# Designing a minibinder for an IS110 family transposase

The target is an IS110 family transposase from Actinomycetes.

Target sequence: MEIVYPRVAAIDVHKKQVTVAIRTPGERAGQRRQQVRKLPTYHRSLREMAAWLVEQGVTHVAMEATGIYWKPVFHALSETDAGPLRP

Starting binder: GLSLEETLRIIEEALERLREAREAGGEEASRAAREAFRRAARAISEAVEKYGVLPIIAMIIESSGGTVDDMLEIIEYYARRFREVVRAQQ

Predicted complex (target, then binder):
Amino acid sequence: MEIVYPRVAAIDVHKKQVTVAIRTPGERAGQRRQQVRKLPTYHRSLREMAAWLVEQGVTHVAMEATGIYWKPVFHALSETDAGPLRP
Amino acid sequence: GLSLEETLRIIEEALERLREAREAGGEEASRAAREAFRRAARAISEAVEKYGVLPIIAMIIESSGGTVDDMLEIIEYYARRFREVVRAQQ
Repeated sequence: MEIVYPRVAAIDVHKKQVTVAIRTPGERAGQRRQQVRKLPTYHRSLREMAAWLVEQGVTHVAMEATGIYWKPVFHALSETDAGPLRP
Repeated sequence: GLSLEETLRIIEEALERLREAREAGGEEASRAAREAFRRAARAISEAVEKYGVLPIIAMIIESSGGTVDDMLEIIEYYARRFREVVRAQQ
């Protein structure tokens, strides 16, 4: 069974830069809207990125990274108020 | 679908496989640990969808492959979070 989430992000992580793309429902049925941002891997920029994902209603994020560069991105995502699971 | 308790069991199984892979090393143990990690990631996603929460879920997909230590750090985080959620149901 394949699960398709309506509001998702993909993050391509490099040492000094991340590229984040979100895909959300478009204006017409069956259409998808894509928005792409590139931002430096500074802590403040990653926090702003995480806030943007929350504002866009993103529920699922996929990351691609080499080495340890995923960690600051993961921590920024885990700090969001929308991250905690609820019973 | 999976209950939160079933999801936690899958997460804890992935923890066990990853800890074993860290100790043993080698390609076979690594492959098994990655499969367990991916199974846990799918279970987490399904639990999030079923219970109506909107968390951001971060999954590492590396072209060169993530390390067992990296996967452990992520799975340990979700184990803590899901233990809290399961406990809160009581």

All structures and binding changes here are computational predictions, not experimental observations.

## Candidate 1

Problem: What do the binder mutations A58I and S64L do?

Solution: Predicted binding is about the same, so the starting design stays. Originally, strand residue A58 packs against target F74 and loop residue S64 grazes target T66. The candidate cannot be placed reliably, so its contacts are unknown.

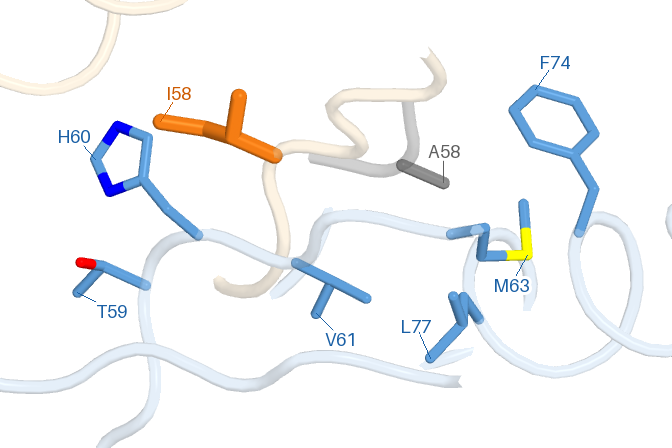
A58I overlaid on the earlier pose near target V61, F74 and L77, with the old side chain gray, the new one orange and target residues blue. These views use one predicted model apiece and draw its polar contacts as dashes; the text follows the consensus of the predictions, so the two can differ.

## Candidate 2

Problem: How does the binder fare with S63A and D70W?

Solution: It is a poorer predicted binder, and both mutations are dropped. Loop residue S63 hardly meets target E64, but binder D70, in helix 3, packs against and hydrogen-bonds to target W70. Losing that acidic partner may matter, though the new pose is uncertain.

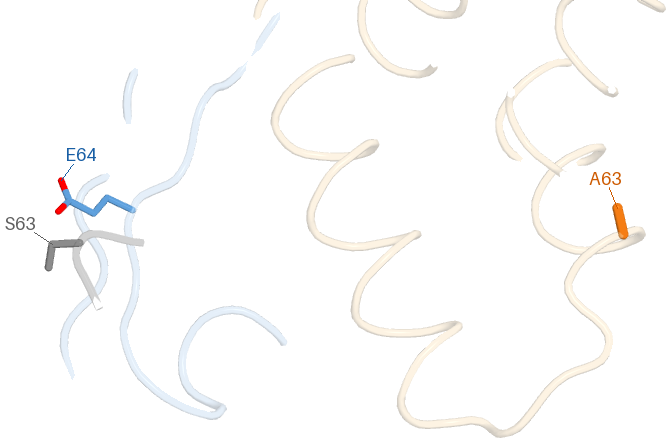
S63A overlaid on the earlier pose beside target E64.

## Candidate 3

Problem: What happens with L54I, D70L and E73D?

Solution: The trio is predicted to impair binding and is discarded. Binder L54 has no stable contact to lose, whereas D70 and E73 both lie against target W70, and E73 forms a salt bridge with target K71. Leucine cannot replace D70's hydrogen bond and aspartate has less reach, but without a dependable pose these explanations remain guesses.

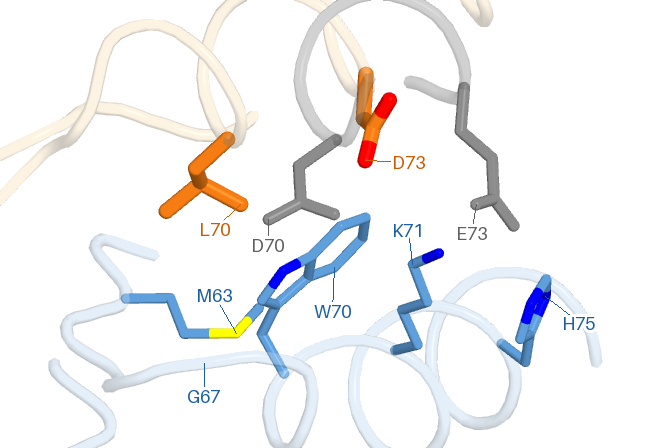
E73D and D70L near target W70, K71 and H75.

## Candidate 4

Problem: What follows from E49Y in helix 2 and I56M in a loop?

Solution: This far better predicted binder becomes the best design so far. Binder Y49 keeps the glutamate's packing on target Y5 and adds P6. Where I56 only brushed the surface, M56 packs against target L53, V58, T59, V61, L77 and T80, and its backbone hydrogen-bonds to target D81. Flexible methionine probably suits this largely hydrophobic pocket, though either mutation may contribute.

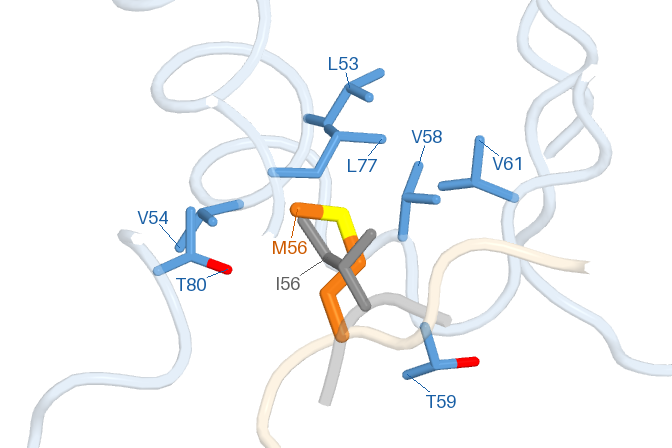
I56M among target L53, V58, V61 and L77.

## Candidate 5

Problem: How do L54E and E84W affect the binder?

Solution: They are predicted to impair binding and are not kept. Both positions lose their faint contact with target L85. The binder shifts, and its M56 lets go of target L53, T59 and V61, which may outweigh the packing gained elsewhere.

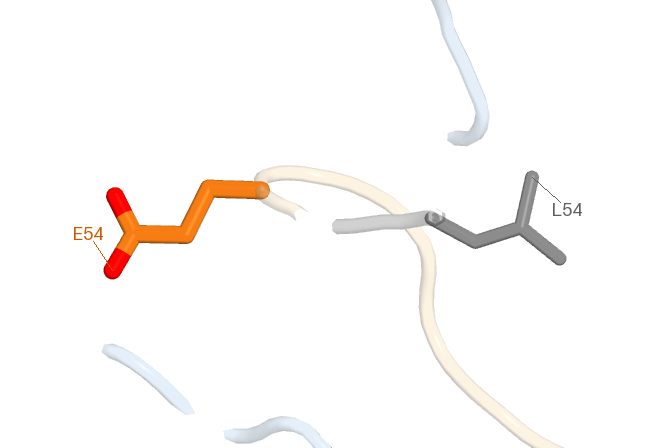
L54E, with the old binder overlaid on the new pose and no target residue near enough to draw.

## Candidate 6

Problem: What about L54Y, D70E and E84Q?

Solution: The result is a far poorer predicted binder, so candidate 4 stays. Binder E70 preserves the contacts with target W70, Y54 only skims target T59 and R86, and Q84 finds no lasting partner. The pose moves again, pulling binder M56 off target L53, V61 and L77, a plausible cause.

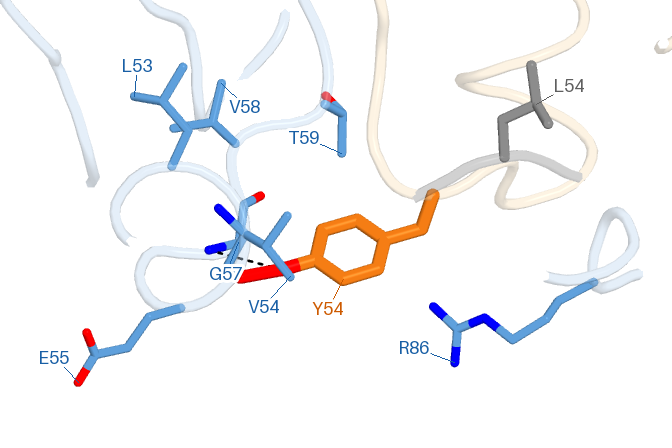
L54Y near target T59 and R86, with the old binder overlaid on the new pose.

## Candidate 7

Problem: What do D70N and Y77W do in helix 3?

Solution: Predicted binding is impaired, and neither is retained. Binder N70 still packs on target W70 but loses the hydrogen bond. Binder W77 covers target F74 and S78, as tyrosine did, but no longer hydrogen-bonds to target D81. Packing alone may not replace these polar contacts.

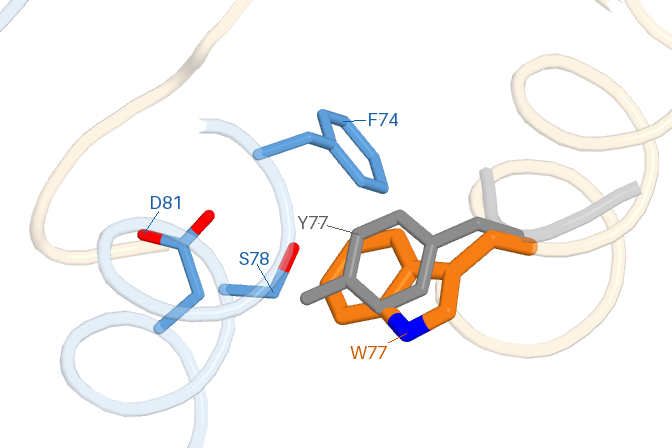
Y77W beside target F74, S78 and D81.

## Candidate 8

Problem: What is the effect of I57F in the binder's strand?

Solution: I57F is predicted to improve binding and is carried forward. Both residues make backbone hydrogen bonds with target T59 and V61 and pack on target H60. The unchanged contacts do not explain the gain, though a flat ring may fit the histidine better.

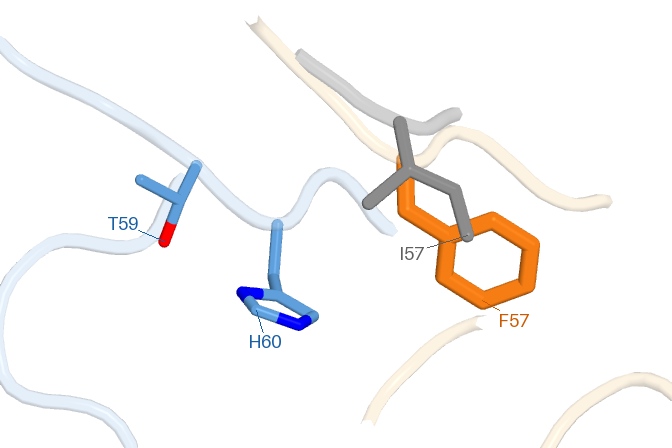
I57F beside target T59 and H60.

## Candidate 9

Problem: How do M59K, I61L and Y77Q work together?

Solution: They are predicted to impair binding greatly and are dropped. Beforehand, binder M59 and I61 pair with the target strand at V61 and M63, while binder Y77 covers target F74 and S78. Adding charge and removing a ring may disrupt these surfaces, but no trustworthy pose emerges to show it.

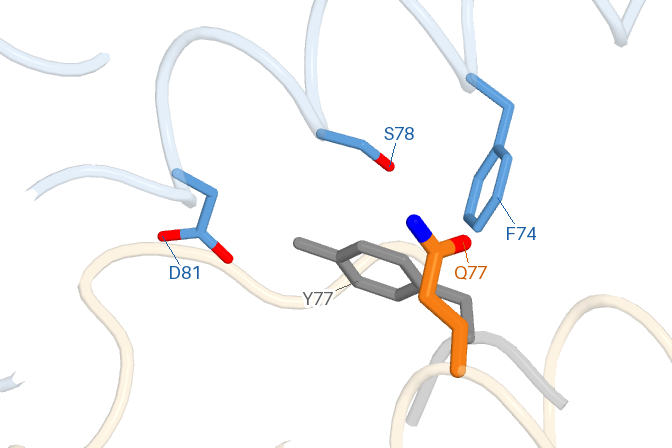
Y77Q near target F74, S78 and D81.

## Candidate 10

Problem: What does M59F do alone?

Solution: It gives a poorer predicted binder, so methionine stays. Binder F59 keeps the backbone hydrogen bonding with target V61 but loses it with M63. The rigid ring may hinder the strands from pairing fully.

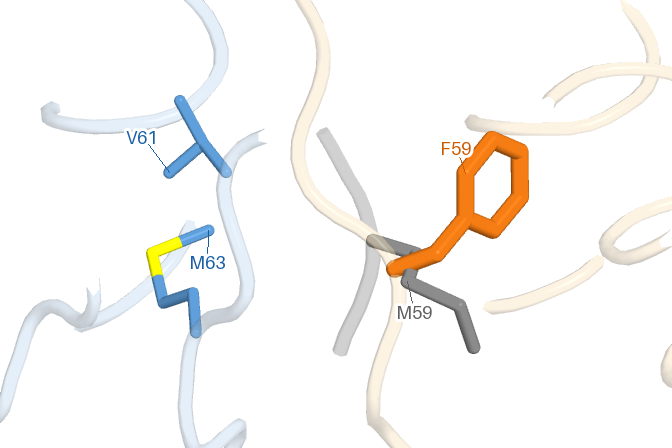
M59F beside target V61 and M63.

## Candidate 11

Problem: What comes of P55N and E62N, at either end of the strand?

Solution: The candidate is a better predicted binder and takes over as the best design so far. Binder P55 packed on target T80 and D81; N55 hydrogen-bonds with both and packs on target V54. Binder N62 reaches the backbone of target A65, where glutamate had no stable contact. These short amides seem suited to exposed backbone.

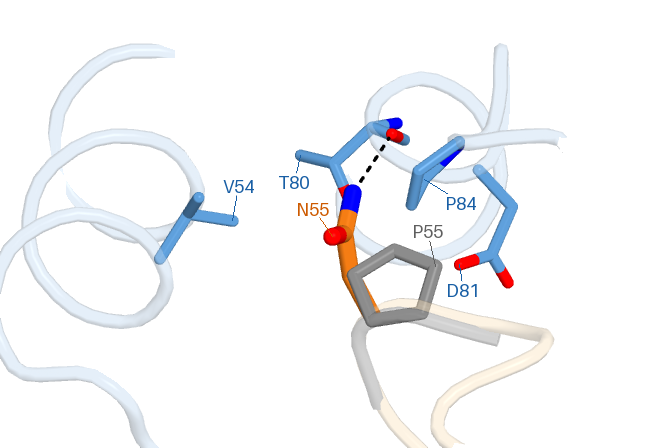
P55N among target V54, T80 and D81.

## Candidate 12

Problem: How does S45Y in helix 2 fare?

Solution: A far poorer predicted binder results, and serine stays. Binder S45 uses its hydroxyl to hydrogen-bond with target Y5 and H60. Tyrosine packs on them instead and bonds to target V61's backbone, while binder N55 and M56 lose some packing. The ring is probably too bulky here.

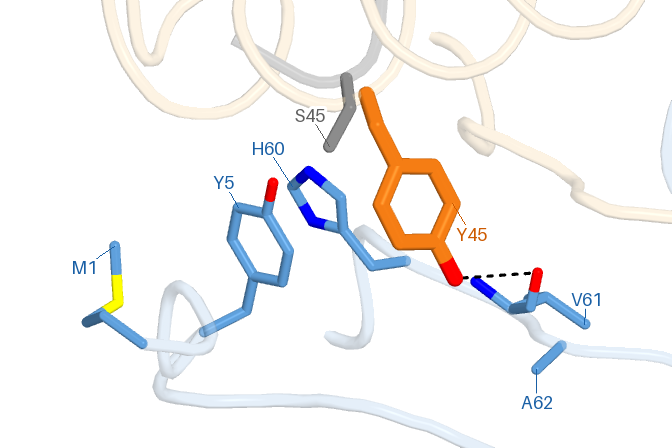
S45Y near target Y5, H60 and V61.

## Candidate 13

Problem: What do the strand mutations A58V, M59L and I61R do?

Solution: Together they are predicted to improve binding, and all are kept. Binder V58 extends alanine's packing on target F74 to V61 and L77. Binder L59 preserves the backbone pairing, and R61 extends it to target A65. Fuller hydrophobic packing and longer pairing may both help.

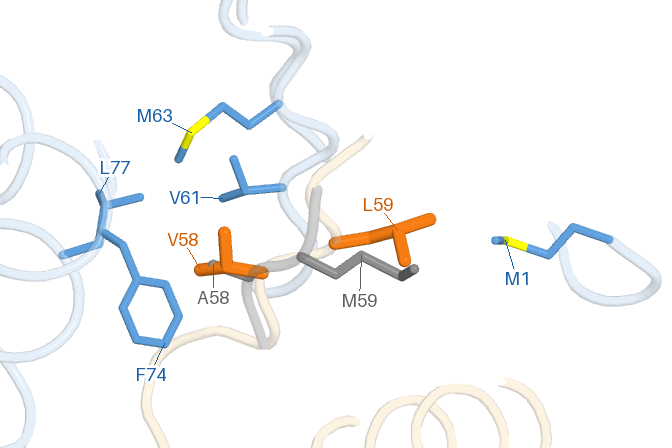
A58V and M59L near target V61, M63, F74 and L77.

## Candidate 14

Problem: What happens with G66L in a loop and R81N in helix 3?

Solution: This is a better predicted binder and the new best design so far. Binder L66 just grazes target W70, and N81 gives up arginine's hydrogen bond and packing with target D81. Any benefit may be indirect: binder N55 gains contacts with target L85 and P87, and binder R61 with target E64.

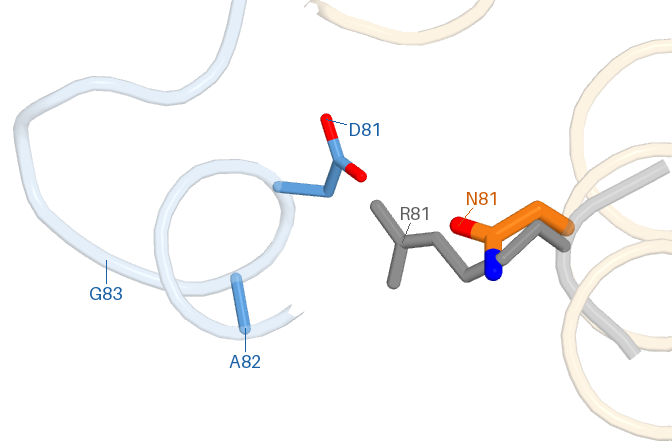
R81N near target D81, A82 and G83.

## Candidate 15

Problem: What does L54W do in the loop before the strand?

Solution: L54W is predicted to impair binding sharply and is rejected. Leucine packs on target D81, whereas tryptophan lies against target G83 and P84. Neighboring binder N55 loses its packing on target V54 and its hydrogen bonds to T80, suggesting that the large ring displaces the loop.

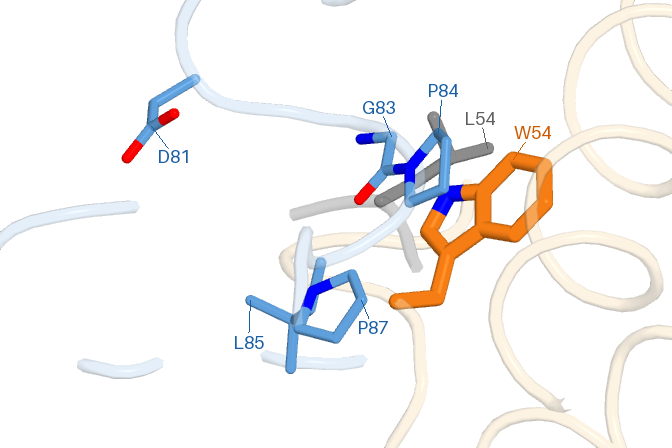
L54W near target D81, G83 and P84.

## Candidate 16

Problem: What is the outcome of M56T with E73V?

Solution: The pair makes a far poorer predicted binder and is dropped. Binder T56 still touches target T59 and V61 but loses L53, V58 and L77, probably being too short for the pocket. Binder V73 cannot make glutamate's hydrogen bond to target H75, and binder N55 also loses hydrogen bonds.

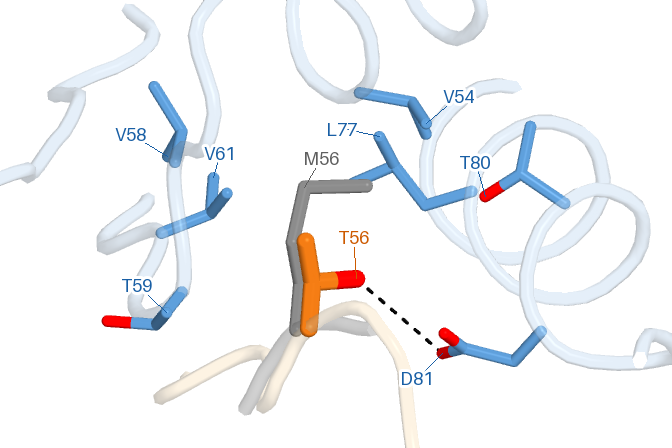
M56T near target V58, T59, V61 and L77.

## What this target wants

Candidate 14 is the overall best, a far better predicted binder than the start, with a confidently modelled interface.

Final binder: GLSLEETLRIIEEALERLREAREAGGEEASRAAREAFRRAARAISEAVYKYGVLNMFVLIRNSSGLTVDDMLEIIEYYARNFREVVRAQQ

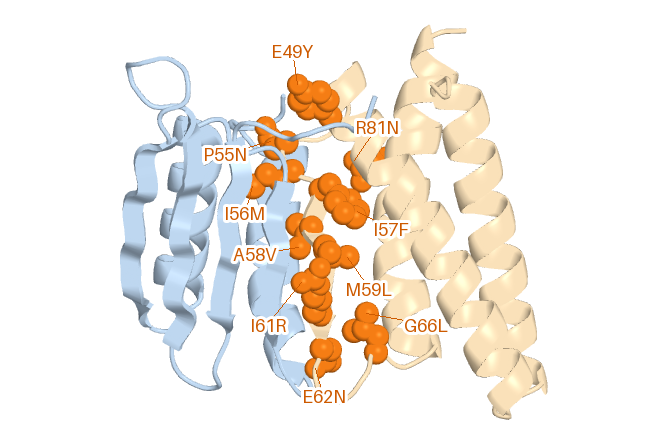
The final complex, with the target pale blue, the binder pale orange and side chains changed from the start as orange spheres.

The predictions favor a binder strand, F57 to R61, that pairs with the target backbone from T59 to A65. Beside it, long, hydrophobic M56 and compact V58 cover the patch around target V61 and L77. Short amides at binder positions 55 and 62 hydrogen-bond to target backbone at either end.

On one flank, small, polar S45 and aromatic Y49 and F57 meet target Y5 and H60. On the other, binder I60, I74 and Y77 cover target W70 and F74, with acidic D70 and E73 alongside and Y77's hydroxyl available for hydrogen bonding.

The predictions argue against bulky rings at binder positions 45, 54 and 59. Less certainly, because these mutations come in groups, they also disfavor shortening M56 or replacing D70, E73 or Y77.